Swapping side chains on a nanobody against a CoA-binding domain

Our target was a eukaryotic CoA-binding domain-containing protein, possibly one domain of a longer chain. Its site combined loops rich in arginine and lysine with helices bearing both charged and hydrophobic side chains.

Target sequence: MLLARPLPLLVALTSSLHGSRIAMCATAGEDMLRQPTWAVIGDVLHPRKPARAVAERLEALGKTVVRVNPRVKPGTDPHGVIFRSLRDAAAKSDIDVVDLIINPRDGLVQMEHAAALGIKSAFVQPGAGSDEILALCEREGIAVHEGCVLRET

Starting nanobody: DVQLVESGGGLVQPGGSLRLSCAASGFTFSSVVMGWFRQAPGKEREFIGAISPIFETKYYEVSEKGRFTISRDNSKNTLYLQMNSLRPEDTAVYYCAAGDSFSRDKATWYWGQGTLVTVSS

Folding the sequences together gives this model.
């Protein structure tokens, strides 16, 4: 068990269960899941796509979710609640975590925007990652967790 | 208003080269994906390639590999297509496009008016 130490507060150690770990700290994914504002990037309205399920799960957990689909077509968003770019989404809300659930080619463009916007956390869903995305995140100081919101919540 | 104006088209002999330009206005050029499509007589508009806005990552349709080069100059709001080793089959109207993805779906893009390229003897 390990906990980061604030000013006068006691530091709590967390434990890692493989080795000398008297304490353990939260993983990057666990730290991200504590953050309040998420941009879910993918096919977020399609009833058979995991992006919609991810967005709905995060909303059920009390997160503020902005929905981004760079492939959205006219007329597929009857309430006007989907942004075509991460830049436009970030103008509405301060985004803590990008949840990437879109093909890696388009995802790389979205991560270029995340870097330019100063977003520091990326939750990369199965099939959404690439070596290029991981290299960009490493270069730009974006913390990456490769995982599945639906399995980890 | 979004405007995309292609130029540089014309008649060229087989084996020749041509450079197309696309002047963009009415949007933040440096934040969007830019692409080239073409439409040969009697055919559907087809994707040639595209280039990302910030790191300029390029994607080309496989059949165009090696002959065409996409580039952009964000300081001039201009997209380019260098076409080498031109063939009569390259005869088409060439369109500049602006979007937020590398989609081949025409409905996801904003379009220019096109410039005609004719490759013939």
């Amino acid at each position: 068990m390990l906990l980061a130490r604030p000013l006068p507060l006691l530091v709590a150690l967390t434990s890692s269960l493989h080795g000398s770990r008297i304490a353990m700290c939260a993983t990057a994914g666990e730290d991200m899941l504590r953050q309040p504002t998420w941009a879910v990037i993918g096919d977020v309205l399609h009833p058979r796509k995991p992006a919609r399920a991810v967005a709905e799960r995060l909303e059920a957990l009390g997160k503020t979710v902005v929905r981004v689909n760079p492939r959205v077509k006219p007329g597929t968003d009857p309430h006007g609640v989907i942004f075509r770019s991460l830049r436009d989404a970030a103008a509405k809300s301060d985004i803590d975590v990008v949840d990437l659930i879109i093909n890696p080619r388009d995802g790389l463009v979205q991560m270029e925007h995340a870097a330019a916007l100063g977003i520091k956390s990326a939750f990369v869903q199965p099939g959404a990652g690439s070596d290029e995305i991981l290299a960009l995140c490493e270069r730009e100081g974006i913390a990456v967790h490769e995982g599945c919101v639906l399995r980890e919540t | 208003d979004v405007q995309l104006v292609e130029s540089g088209g014309g008649l060229v002999q087989p084996g020749g080269s041509l450079r197309l330009s696309c002047a963009a206005s009415g949007f933040t050029f440096s934040s969007v994906v830019m692409g080239w499509f073409r439409q040969a007589p009697g055919k559907e508009r087809e994707f040639i390639g595209a280039i990302s806005p910030i790191f300029e990552t390029k994607y080309y349709e496989v059949s165009e590999k090696g002959r065409f080069t996409i580039s952009r100059d964000n300081s001039k709001n201009t997209l380019y297509l260098q076409m080498n080793s031109l063939r009569p089959e390259d005869t088409a109207v060439y369109y500049c496009a602006a979007g937020d993805s590398f989609s081949r779906d025409k409905a996801t893009w904003y379009w220019g008016q096109g410039t005609l390229v004719t490759v013939s003897s």

Nothing here was measured in an experiment; structures and binding effects alike were computational predictions. Residues were numbered sequentially along each chain, without an antibody numbering scheme. Each mutant was built on, and compared with, the best design so far, the current lead.

1. We began in the binder's first binding loop, CDR1, with Ser30 to Asp. The serine had no steady contact with the target. The swap was expected to leave binding about as it was, and the starting design remained the current lead. The aspartate only grazed target Arg87, probably too loosely for their opposite charges to matter.

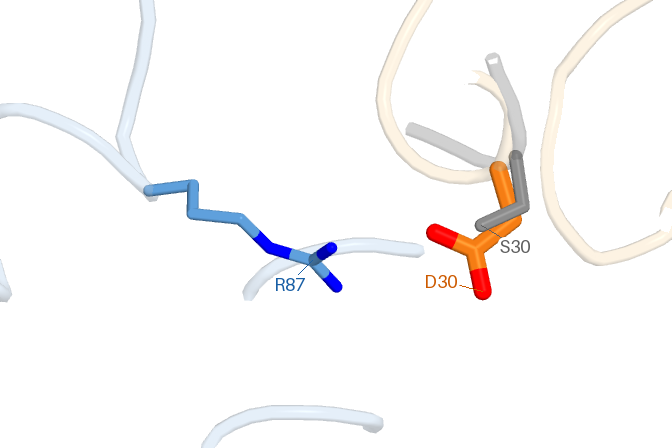
Binder Ser30 to Asp beside target Arg87, with the old side chain gray, the new one orange and target residues blue. Only one of the repeated predictions is pictured each time, with dashes for its possible hydrogen bonds; the text follows the consensus of the predictions, so the two can differ.

2. Next came Ser101 to Asn in CDR3, where the serine rested against target Pro70. With this swap, the binder was predicted to grip the target far worse. No reliable bound arrangement emerged, perhaps because this spot had little room for a larger side chain.

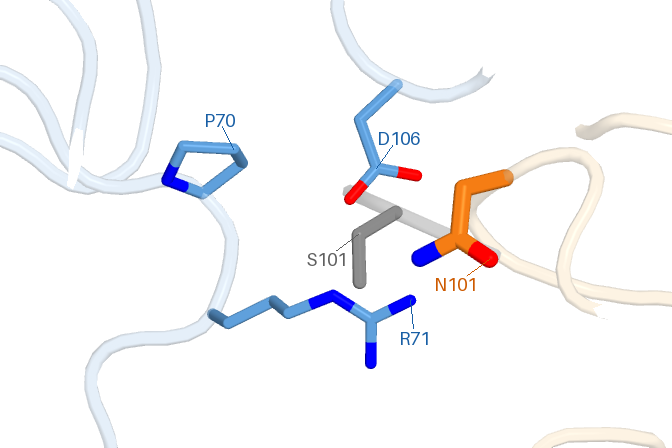
Binder Ser101 to Asn, with target Pro70, Arg71 and Asp106.

3. Back in CDR1, Ser31 to Glu replaced a serine that lay against target Arg87 and hydrogen-bonded to it, while its backbone bonded to target His113. The predictions made this a wash, and the serine stayed. The glutamate formed a salt bridge with Arg87, and binder Thr57 gained a hydrogen bond to target Glu112. But binder Pro53 and Ser101 lost their packing against target Val109 and Pro70, respectively, so gains and losses may have cancelled.

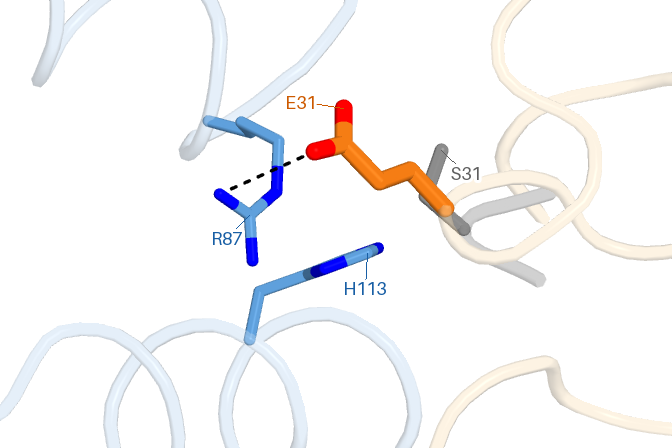
Binder Ser31 to Glu, with target Arg87 and His113.

4. Consider Thr108 to Ser, in CDR3. The threonine leaned on target Arg71 and made a backbone hydrogen bond to target Arg84. The swap hurt predicted binding. The mutant could not be placed with confidence, but the missing methyl group may have supported that packing or the loop's shape.

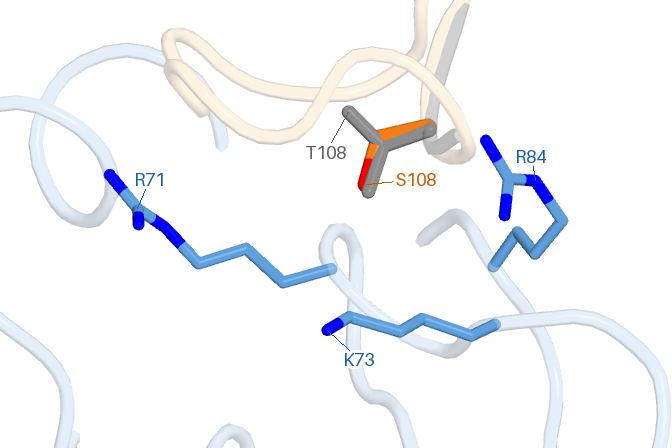
Binder Thr108 to Ser, overlaid on the earlier design's pose, with target Arg71, Lys73 and Arg84.

5. Asp105 to Gly, also in CDR3, replaced an aspartate that formed a salt bridge with target Lys73. As modelled, it rendered the binder far less sticky toward the target. No convincing complex appeared. Glycine offered the lysine no charge to pair with, and it may also have loosened the loop.

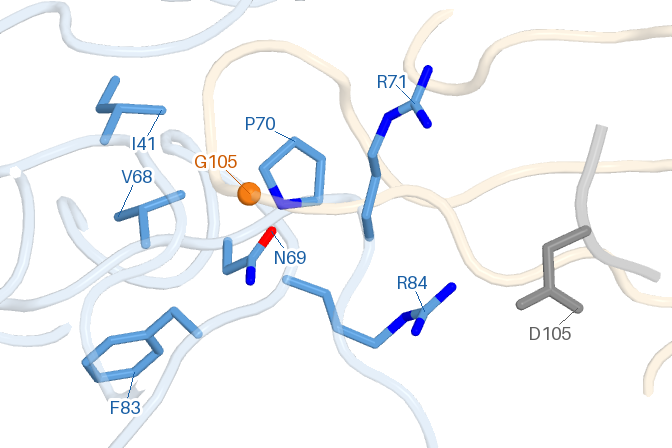
Binder Asp105 to Gly, overlaid on the earlier pose, with target residues including Pro70, Arg71 and Arg84.

6. Phe102 to Arg changed a CDR3 residue that nestled against target Arg105 and Val109, with a backbone hydrogen bond to target Asp106. In predicted binding, this mutant was inferior to the current lead. Its position on the target was uncertain. Plausibly, a positive side chain suited neither the hydrophobic valine nor the like-charged arginine.

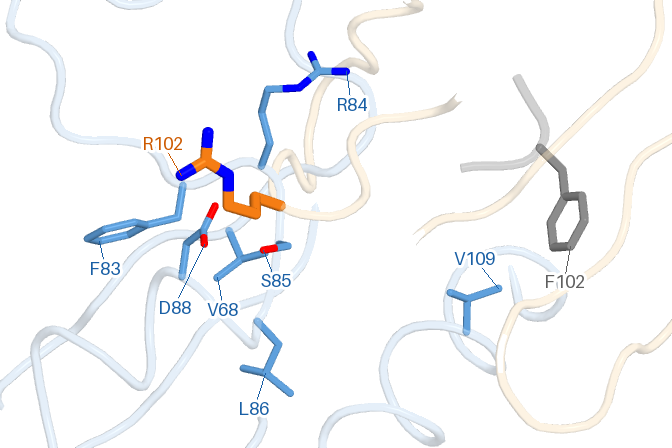
Binder Phe102 to Arg, overlaid on the earlier pose, with target residues including Phe83, Arg84 and Val109.

7. In CDR2, Ser52 to His replaced a serine hydrogen-bonded to target Glu112. The swap was expected to weaken binding greatly. It gave no trustworthy pose, possibly because the ring could not fit where a small hydroxyl had met the helix.

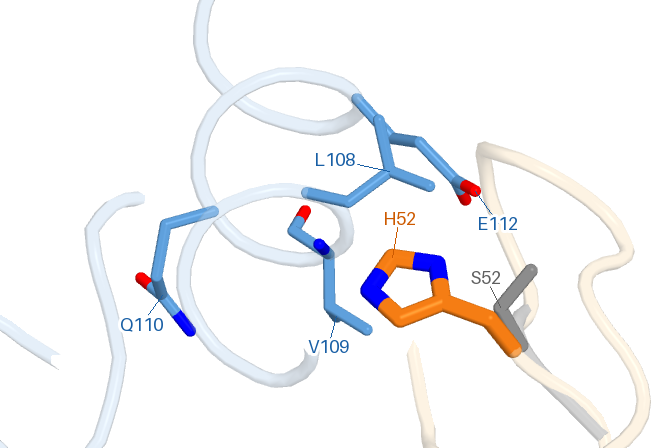
Binder Ser52 to His, overlaid on the earlier pose, with target Leu108, Val109, Gln110 and Glu112.

8. This mutant paired Ser31 to Asn in CDR1 with Ser103 to Arg in CDR3. The first serine touched target Arg87 and His113, the second target Arg71. With both swaps, the binder's computed grip was far worse. No dependable structure resulted. Repulsion between the new arginine and Arg71 was one possibility, but neither swap was tried alone.

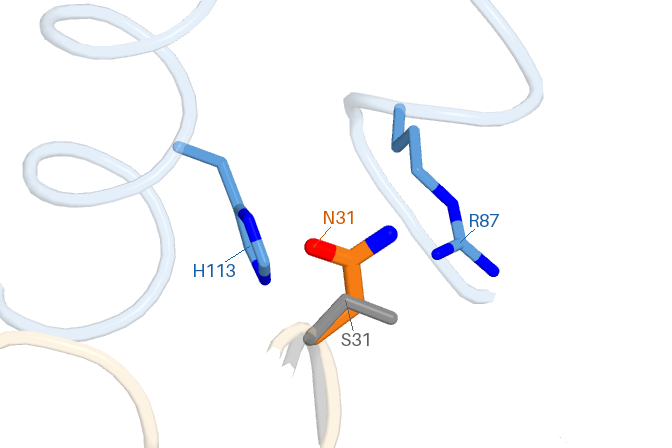
Binder Ser31 to Asn, overlaid on the earlier pose, with target Arg87 and His113.

9. Ala107 to Glu changed a CDR3 residue that only brushed target Pro74. It was predicted to be a large improvement, and this mutant became the current lead. The glutamate made just glancing contact with target Lys73 and Pro74, too little to explain the gain. Longer-range attraction to this positively charged target loop may have contributed.

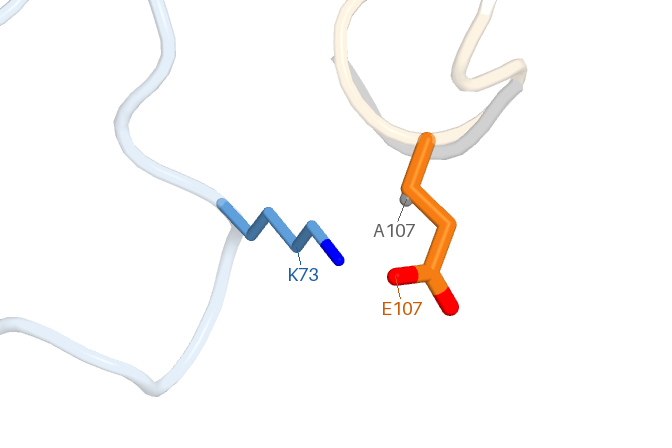
Binder Ala107 to Glu, with target Lys73.

10. Let's talk about Ile54 to Phe, in CDR2. The isoleucine sat against target Glu112 and His113, with a backbone hydrogen bond to Glu112. The swap badly hurt predicted binding. Yet the phenylalanine kept those contacts, and the only loss was the packing of binder Ser31 against target Arg87. The contacts left so large a drop unexplained.

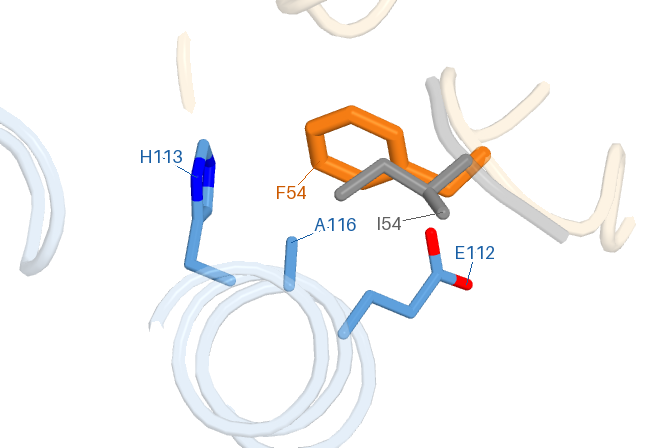
Binder Ile54 to Phe, with target Glu112, His113 and Ala116.

11. Thr108 to His returned to the CDR3 threonine that touched target Arg71 and Arg84. It rendered the modelled binder much less sticky. No clear binding pose was found. Since both a smaller and a larger residue had fared worse, threonine's compact, branched shape probably mattered.

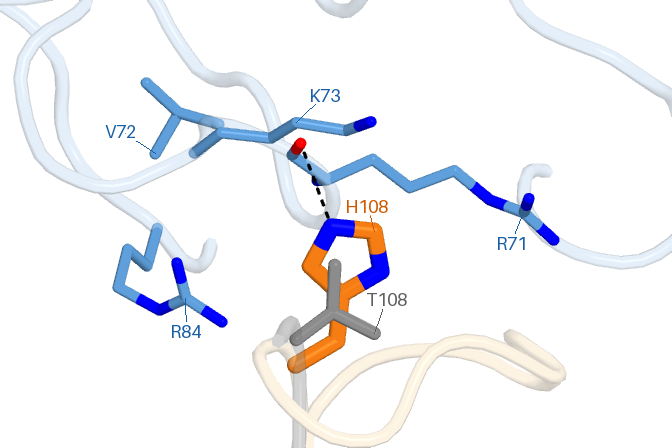
Binder Thr108 to His, with target Arg71, Val72, Lys73 and Arg84.

12. Val32 to Tyr changed a CDR1 residue with no lasting target contact. For predicted binding, the mutant was superior to the current lead, and took its place. The tyrosine lay against target Arg87, binder Asp100 gained a salt bridge to that arginine, and binder Ser31 now hydrogen-bonded to it through the backbone instead. The ring may have steadied the arginine's broad, flat end among these partners.

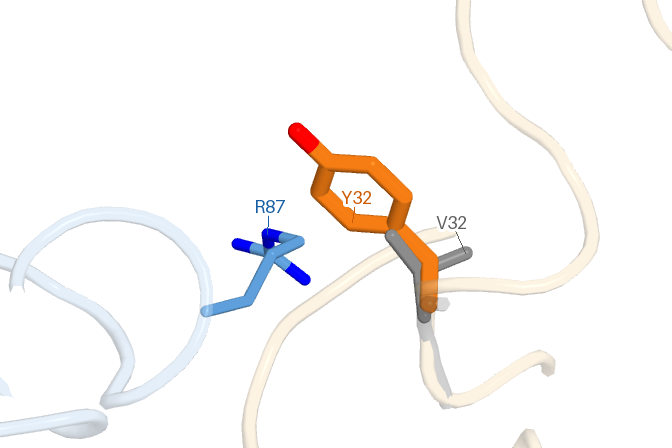
Binder Val32 to Tyr, with target Arg87.

13. Glu56 to Gly and Lys58 to Thr came together in CDR2, where neither old residue touched the target consistently. The pair was expected to improve binding, and both swaps were carried forward. Binder Gly56 just grazed target Glu112, while Thr58 still made no steady contact. Removing a negative charge near Glu112, or letting the loop turn more easily, might have helped, but neither swap could be credited separately.

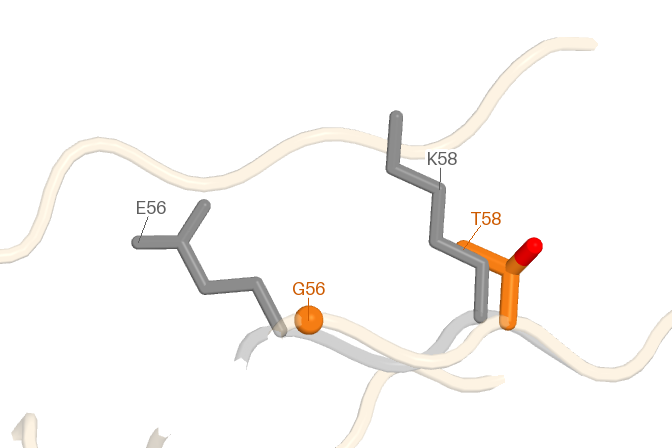
Binder Glu56 to Gly and Lys58 to Thr, with no target residue close enough to be drawn.

14. Another CDR2 pair was Phe55 to Met with Tyr59 to Trp. The phenylalanine pressed against target Glu112, Leu136 and Glu140, its backbone hydrogen-bonded to Glu112, while the tyrosine rested on target Arg105. With these swaps, the binder was predicted to grip worse, and the current lead stood. The methionine lost touch with Glu140, though the other contacts remained. Either the lost ring at 55 or the bulkier one at 59 could have been responsible.

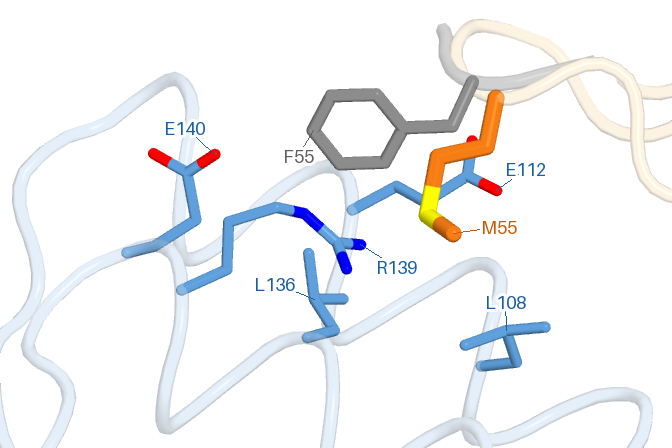
Binder Phe55 to Met, with target Leu108, Glu112, Leu136, Arg139 and Glu140.

15. Tyr59 to Phe in CDR2 came with Ser101 to Glu in CDR3. The tyrosine lay against target Arg105, and the serine by now touched target Pro70 and Asp106. The pair was computed to be a major setback and was not kept. The complex could not be modelled reliably. Crowding at 101 would fit the earlier asparagine result, perhaps with added repulsion from Asp106, although the lost tyrosine hydroxyl could also have mattered.

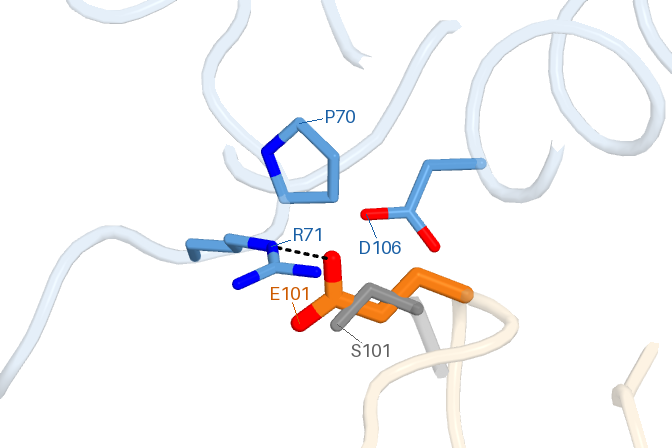
Binder Ser101 to Glu, with target Pro70, Arg71 and Asp106.

The best design overall was mutant 13, carrying Val32 to Tyr, Glu56 to Gly, Lys58 to Thr and Ala107 to Glu. It was predicted to bind far better than the start, with a confidently modelled interface.

Final sequence: DVQLVESGGGLVQPGGSLRLSCAASGFTFSSYVMGWFRQAPGKEREFIGAISPIFGTTYYEVSEKGRFTISRDNSKNTLYLQMNSLRPEDTAVYYCAAGDSFSRDKETWYWGQGTLVTVSS

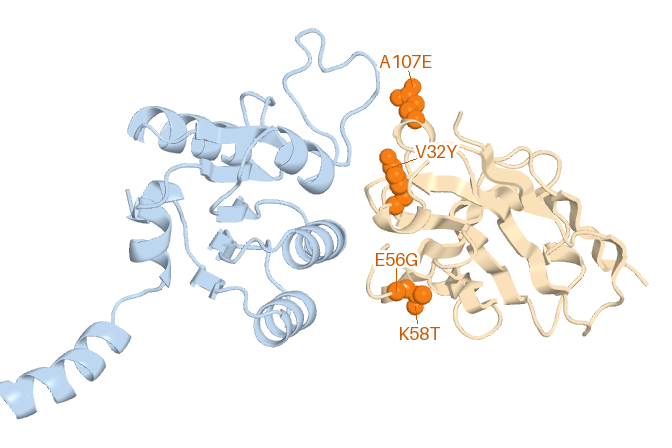
The whole final complex, with the target pale blue, the binder pale orange and the side chains that differ from the start as orange spheres.

So what did this target want? Facing its positive loops, the predictions favored an acidic CDR3: binder Asp105 paired with target Lys73, and binder Glu107 nearby. Binder Asp100, never varied, bridged to target Arg84. They also favored a small serine at binder position 101 and a branched threonine at 108.

Against the helices, they favored aromatic rings at particular spots, with binder Tyr32 on target Arg87 and binder Phe102 on target Arg105 and Val109. Target Glu112 was held by the small hydroxyl of binder Ser52 and the backbones of binder Ile54 and Phe55. Support for the binder's Phe55, Gly56, Thr58 and Tyr59 came only from paired swaps.

The predictions argued against extra bulk at binder positions 52, 54 and 101, resizing 108, losing the acid at 105, and placing arginine at 102 or possibly 103. Nor was negative charge useful everywhere, since acids at binder positions 30 and 31 brought no predicted gain, even when one formed a salt bridge.